# Substitutions in a minibinder against a bacterial TNase-like protein

The target was a bacterial TNase-like domain-containing protein.

Target sequence: MTYKYLGSREEKTRYEYKVAEILRVVDGDTVDLAIDLGFYLLKQERIRVADIDAPESRTRDLAEKKLGLEAKDFVQQQLETAAEIIIRTEKIDKYGRYLGWLYLDGAEISLNEQMIHDGYAWSYDGGRKTKNLGELEQRRRALGTWREGS

Starting sequence of the 70-residue minibinder: MDYPRDEKGRPILNDKEVALNIPKLQRNQTLLNVFPGRLSEESKERFRKMAAETEEILRLAAERAAEAAQ

Folding the sequences together gives this model.
């Protein structure tokens, strides 16, 4: 079923909400949020961070696990420090999760895109996942944020 | 953010408040240095002001902590 949007459509997504609470950061591309729908209504949703693929934090591959835990920690830190979080949501993915773009403190750049630039995630369009761990390391080294193994 | 202030007007922050201001400053600096062409002029000015305020808060908190350690 396709919704008809009756408001302004220029340069805006149809579904934008304030985030009332960060319930849990599950991993670098999945967060549980309480979303403020207005009218004293909060909707708890598991949100898939759109357009990215983050390294797995629960894997036996220690190199990937390190990067996955770092991506998870980065998301946690970024969300905790924001005074305002706006989420744009879209359709449910194939795993029953809403897709979301997160905008912190009125920024025009989403956290989603920031994670790609900062070396915490790969760009992902729904196709085949190609996990180049070295790409993330190279970006972090260029930014001076790479931490040697712990 | 309004923090209580000491007799010299310096903000009093606990350890958690300090820990949250560091990544806040880093985020604002990343937006300004990496994505300036994607920000409106109004947003750039807002993030510059937020970054300057956060830097000053952290500087004064560190100065206060250094005096307390004497």
């Amino acid at each position: 079923m396709t919704y008809k949007y009756l408001g302004s459509r220029e340069e805006k997504t149809r579904y934008e909400y304030k985030v009332a609470e960060i319930l849990r950061v599950v991993d670098g591309d999945t967060v549980d949020l309480a979303i403020d729908l207005g009218f004293y209504l909060l909707k708890q949703e598991r949100i898939r961070v759109a357009d990215i693929d983050a390294p797995e934090s629960r894997t036996r591959d220690l190199a990937e696990k390190k990067l996955g835990l770092e991506a998870k920690d980065f998301v946690q830190q970024q969300l905790e420090t924001a005074a305002e979080i706006i989420i744009r949501t879209e359709k449910i993915d194939k795993y029953g999760r809403y897709l979301g773009w997160l905008y912190l403190d009125g920024a025009e750049i989403s956290l989603n895109e920031q994670m790609i630039h900062d070396g915490y995630a790969w760009s992902y369009d729904g196709g085949r996942k190609t996990k180049n761990l070295g790409e993330l390391e190279q970006r972090r080294r260029a930014l001076g944020t790479w931490r040697e193994g712990s | 953010m309004d923090y209580p202030r000491d007799e010299k007007g310096r903000p009093i922050l606990n350890d958690k408040e300090v820990a949250l201001n560091i990544p806040k400053l880093q985020r604002n600096q990343t937006l300004l240095n990496v994505f300036p062409g994607r920000l409106s002029e109004e947003s750039k000015e807002r993030f510059r002001k937020m970054a300057a305020e956060t830097e000053e808060i952290l500087r004064l908190a560190a100065e206060r902590a250094a005096e307390a350690a004497q």

Nothing was measured in a laboratory: the structures were computed, and each outcome was judged from the predicted interface.

## Trial 1: R38Q/T54I

R38, in the binder's loop between helices 1 and 2, lay against target I109 and formed a salt bridge with target E113. T54, in helix 2, had no consistent target contact. With R38Q/T54I, predicted affinity decreased, and the starting design remained the parent.

The variant could not be placed reliably on the target. Neutral glutamine cannot preserve a salt bridge, which is a plausible cause, although T54I may have contributed.

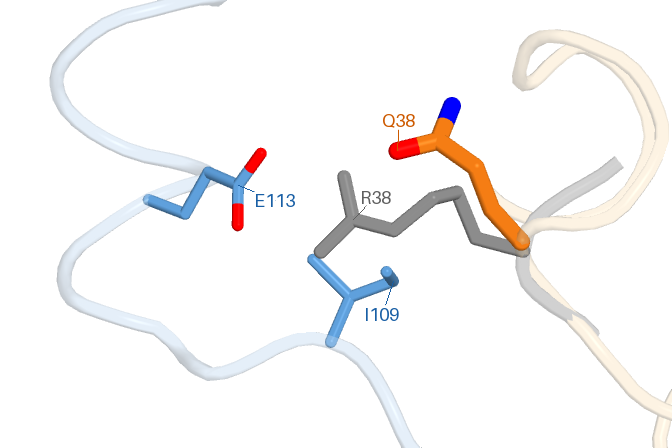
R38Q overlaid on the parent's pose, with the old side chain gray, the new one orange, and target I109 and E113 blue. Each close-up shows one of several predicted models, with close polar atoms joined by dashes; the description keeps to bonds found in a majority of the models.

## Trial 2: P36A

P36, in the same binder loop, made no lasting contact with the target. P36A was predicted to improve binding and was carried forward.

Alanine made no lasting contact either, so the contacts do not explain the gain. Removing the proline ring may have let the loop settle more favorably.

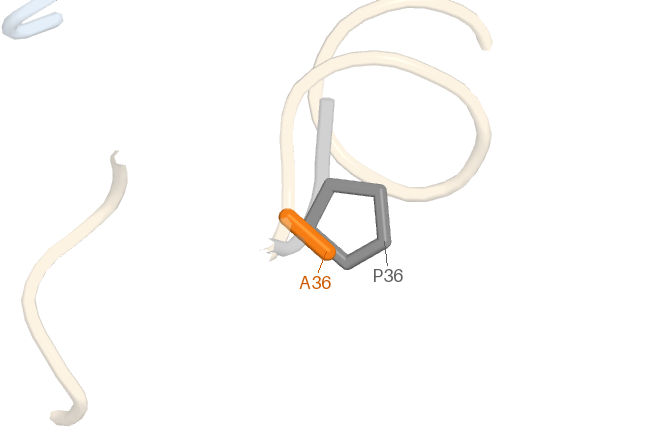
P36A, with no target residue near enough to be drawn.

## Trial 3: T30R

T30, in binder helix 1, was hydrogen-bonded to target D118. The modelled interaction got stronger with T30R, and this variant became the parent.

R30 rested against D118 and formed a salt bridge with it, while binder P23 lost its packing against target Q77. A long, positively charged side chain probably suited the aspartate better than a short, neutral one.

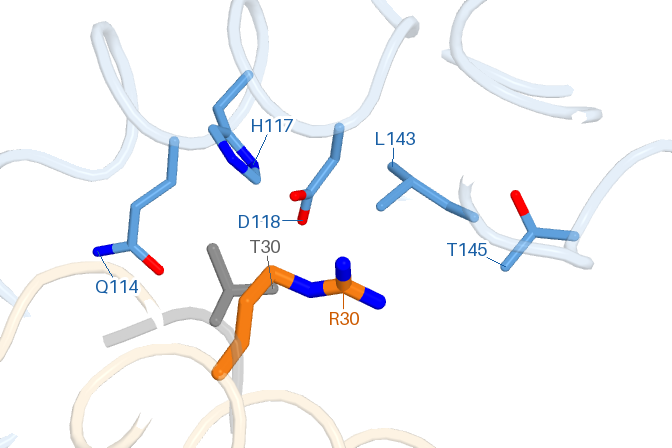
T30R with target Q114, H117, D118, L143 and T145.

## Trial 4: L20K/R46E

Binder L20, in helix 1, contacted target E80 and T81. Binder R46, in helix 2, touched target G106 and donated hydrogen bonds to the backbone of D105 and G106. L20K/R46E was predicted to bind far worse and was discarded.

No dependable binding arrangement emerged. Glutamate cannot donate hydrogen bonds to backbone carbonyls and might be repelled by target D105, but the loss of leucine packing could also have mattered.

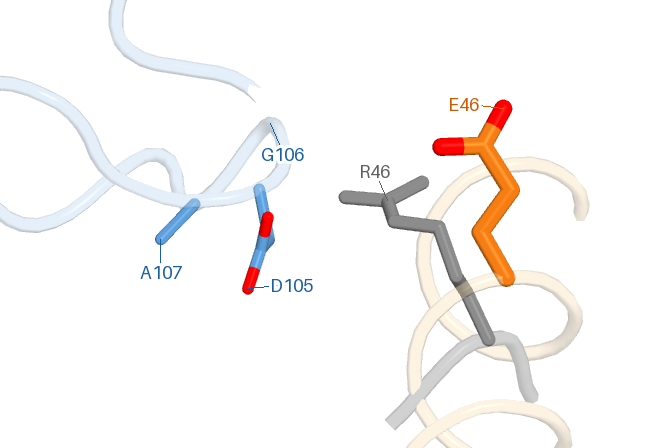
R46E overlaid on the parent's pose, with target D105, G106 and A107.

## Trial 5: P23A/E55K

Binder P23, in helix 1, only grazed target Q77 and Q78, and E55, in helix 2, had no regular target partner. Predicted affinity increased with P23A/E55K, and both substitutions were kept.

A23 settled against target Q77, while binder R27 lost its packing against target Q78. Alanine may have regularized the helix by restoring a backbone hydrogen bond donor. K55 gained no steady contact, but its charge may have complemented the acidic site from a distance. Neither effect was isolated.

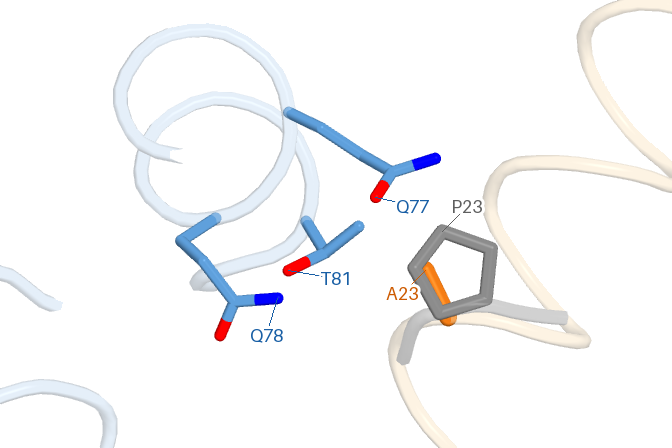
P23A with target Q77, Q78 and T81.

## Trial 6: R38M/R46H

This pair replaced two binder arginines: R38, which engaged target I109 and E113, and R46, which bonded to the target backbone at D105 and G106. R38M/R46H made the modelled interaction much weaker, so the parent was retained.

The variant's position on the target was uncertain. Methionine offers packing but no charge, and histidine lacks arginine's reach, so polar contacts were probably lost at one or both positions.

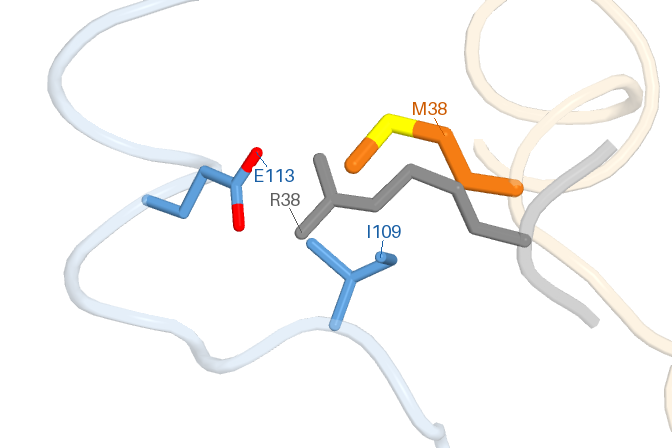
R38M with target I109 and E113.

## Trial 7: F35H

Binder F35, at the end of helix 1, lay against target I109, Q114 and H117. F35H left predicted affinity about the same and was not adopted in this trial.

Histidine preserved that packing and added a hydrogen bond to target D118. Binder R27 gained packing against target Q78 and A82 and a bond to the T81 backbone, but lost its hydrogen bonds to Q78. A salt bridge between binder K16 and target E80 also disappeared. The gains and losses may have cancelled.

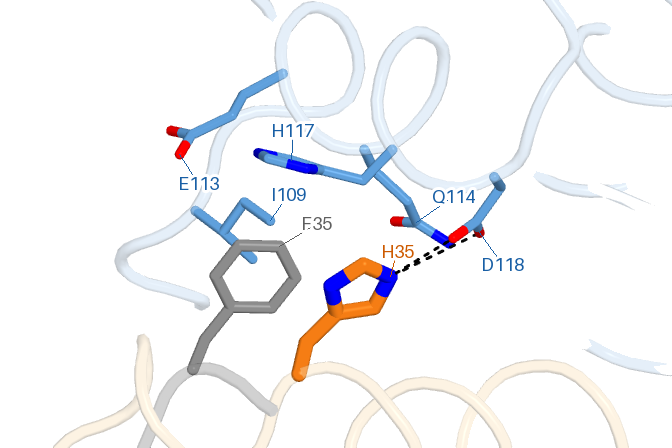
F35H with target I109, E113, Q114, H117 and D118.

## Trial 8: A23F

The small side chain of binder A23 rested on target Q77. With A23F, predicted affinity decreased sharply, and alanine was retained.

F23 contacted target Q77 and Q78. Binder K24 lost contact with target T81, and binder R27 gained packing against Q78 but lost a hydrogen bond to it and contact with target L104. In this parent, the bulky ring seems to have disturbed its neighbors.

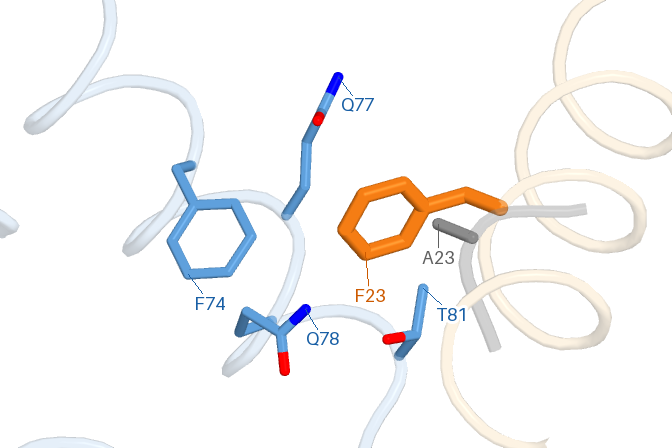
A23F with target F74, Q77, Q78 and T81.

## Trial 9: S40H

S40, in the binder loop, hydrogen-bonded to target E108 through both its backbone and its side chain. S40H was predicted to impair binding severely and was dropped.

The complex was too uncertain for new contacts to be assigned. Serine's small hydroxyl can grip a carboxylate together with the backbone amide, a geometry that the larger histidine probably could not reproduce.

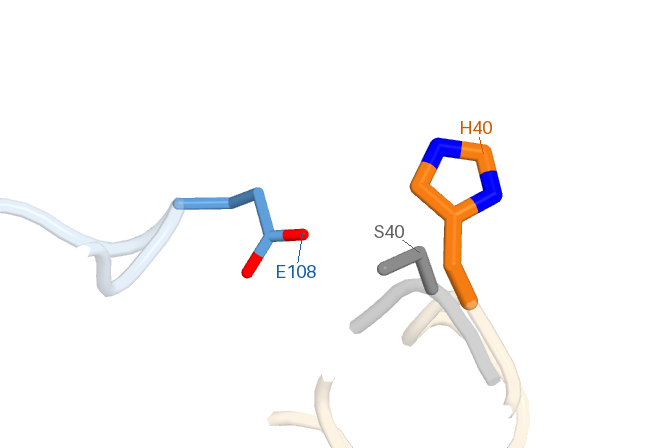
S40H overlaid on the parent's pose, with target E108.

## Trial 10: N28L/F35H

Binder N28, in helix 1, had no persistent target contact, while F35 still touched target I109, Q114 and H117. N28L/F35H was predicted to bind better and became the parent.

H35 again kept the ring's packing and bonded to target D118, and binder R27 gained the same contacts as in trial 7. The R27 bond to the target Q78 backbone was lost, as were the contacts of binder K16 with target E80 and binder L20 with target T81. Since F35H alone had made little difference, the gain appeared to require N28L. Leucine made no steady target contact, so it may have acted by stabilizing the helix.

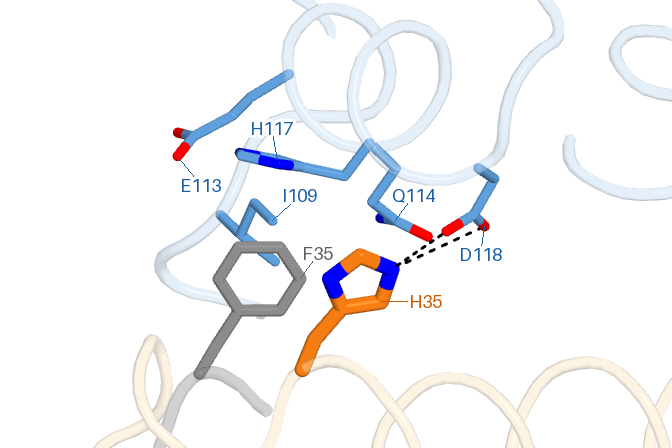
F35H in the double variant, with target I109, E113, Q114, H117 and D118.

## Trial 11: D15P/A23F

Binder D15, early in helix 1, had no stable target partner, and A23 touched target Q77. After D15P/A23F the modelled interaction was essentially unchanged, and the parent stayed.

F23 contacted Q77 without the neighboring losses seen in trial 8. The cost of phenylalanine thus appeared to depend on context, with either D15P or the parent's N28L/F35H helping to accommodate it.

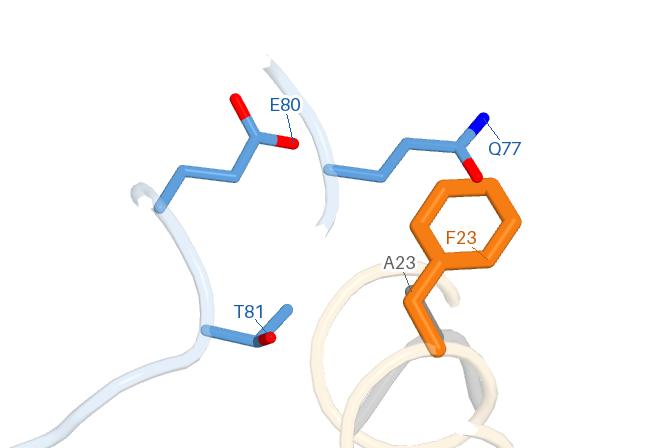
A23F with target Q77, E80 and T81.

## Trial 12: L31R/M50Y

Binder L31, in helix 1, lightly brushed target I109 and Q114, while M50, in helix 2, leaned on target D105. L31R/M50Y caused a large decrease in predicted affinity and was rejected.

No reliable placement was found. Arginine may have put a charge in a partly buried space beside target I109, or the rigid tyrosine may not have fitted where flexible methionine had.

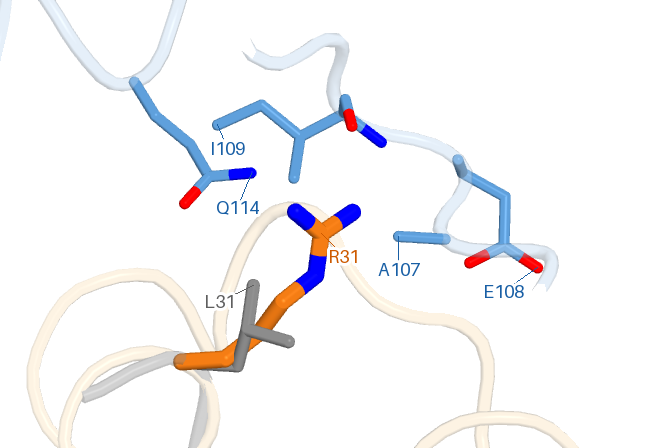
L31R overlaid on the parent's pose, with target A107, E108, I109 and Q114.

## Trial 13: R46K/L60K

Binder R46 bonded to the backbone of target D105 and G106, whereas L60, further along helix 2, lacked a regular target contact. R46K/L60K was predicted to bind about as well as the parent and was not carried forward.

K46 kept only the bond to D105, and binder R30 gained packing against target D118. Unlike glutamate or histidine, lysine is a long, positively charged donor, which may explain why it was tolerated.

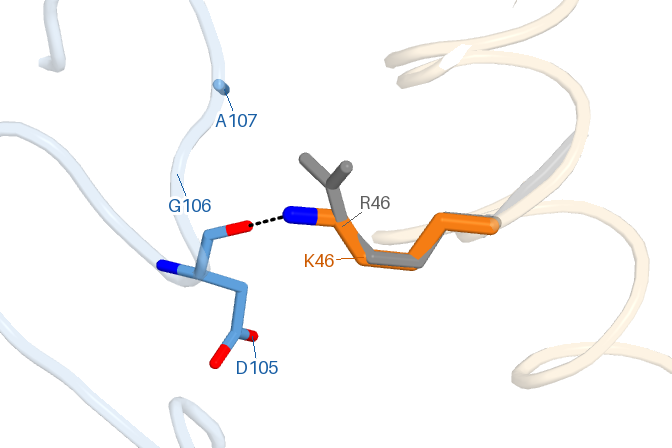
R46K with target D105, G106 and A107.

## Trial 14: H35R/L39M

Binder H35 sat against target I109, Q114 and H117 and bonded to D118, while L39, in the binder loop, touched target A107. The modelled interaction became far weaker with H35R/L39M, and neither substitution was kept.

The variant had no well-defined position on the target. Arginine may have fitted poorly in a site suited to a compact ring, though an effect of L39M could not be excluded.

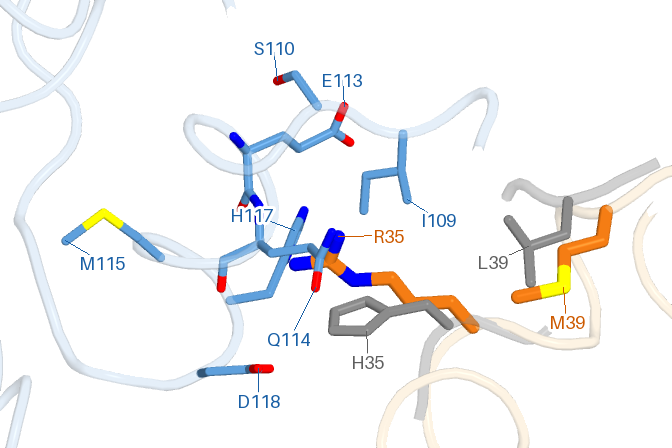
H35R/L39M overlaid on the parent's pose, with target residues including I109, E113, Q114, H117 and D118.

## Trial 15: K24N/L31Q

In binder helix 1, K24 lay against target T81, and L31 made glancing contact with target I109 and Q114. K24N/L31Q was predicted to bind much worse and was set aside.

Its contacts could not be read with confidence. As in trial 12, a polar residue had replaced L31, suggesting that this leucine mattered more than its light contacts implied. However, asparagine at position 24 could also have shortened the reach to T81 or weakened the helix.

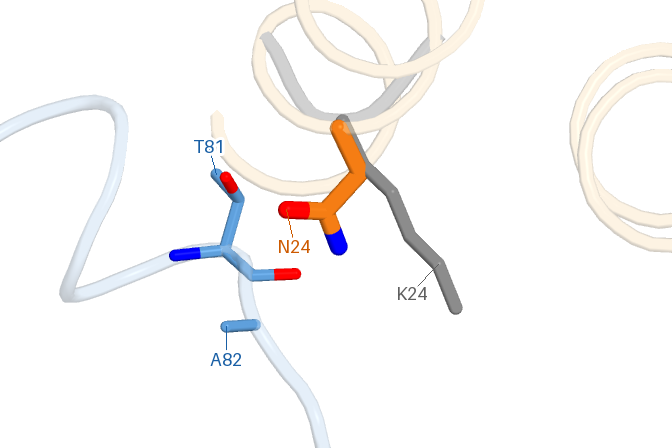
K24N overlaid on the parent's pose, with target T81 and A82.

## Trial 16: H35T

Binder H35, the partner of target I109, Q114, H117 and D118, was replaced on its own. Predicted affinity decreased greatly with H35T, so histidine stayed.

No trustworthy model of the complex resulted. Threonine can form hydrogen bonds, but it is probably too short to cover the surface that both phenylalanine and histidine had covered.

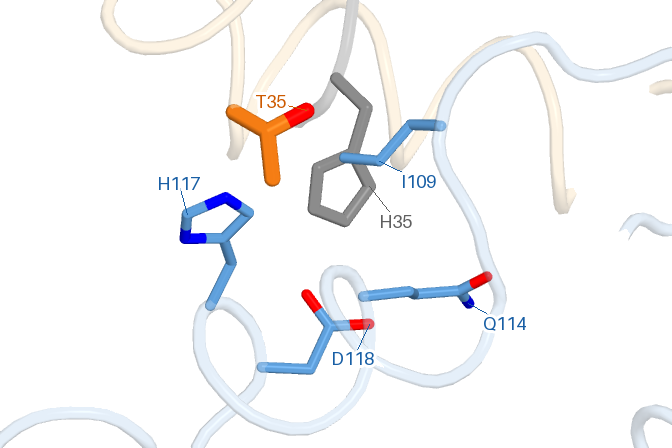
H35T with target I109, Q114, H117 and D118.

## The final design

The best design was the variant from trial 10, carrying P23A/N28L/T30R/F35H/P36A/E55K. It was predicted to bind far better than the starting design, and its interface was modelled with confidence.

Final sequence: MDYPRDEKGRPILNDKEVALNIAKLQRLQRLLNVHAGRLSEESKERFRKMAAETKEILRLAAERAAEAAQ

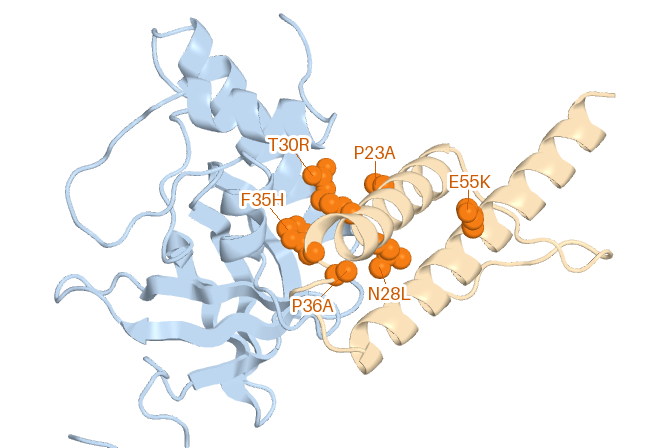
The final complex, with the target pale blue, the binder pale orange, and side chains that differ from the start as orange spheres.

## What this target wants from a binder

The predictions favored positive side chains facing an acidic surface: binder R27, R30 and R38 paired with target D105, D118 and E113, respectively. They also favored a ring at binder position 35, either histidine or phenylalanine, against target I109, Q114 and H117. Small hydroxyl side chains at binder positions 40 and 43 held target E108, and a long, positive donor at position 46, arginine or lysine, reached the target backbone at D105.

Packing surrounded these contacts. Binder L20, A23 and K24 lined the target helix at E80, Q77 and T81, binder V34 met target L143, and binder L39, F47 and M50 covered the patch formed by target D105 and A107. Away from direct contact, the predictions preferred alanine to proline at binder position 36, and leucine to asparagine at 28 when H35 was present.

The clearest binder changes to avoid were histidine at 40 and threonine at 35, while phenylalanine at 23 was predicted to be costly in one context and tolerated in another. Paired substitutions also argued, less directly, against removing the positive charge at 38 or 46, making position 31 polar, or placing arginine at 35.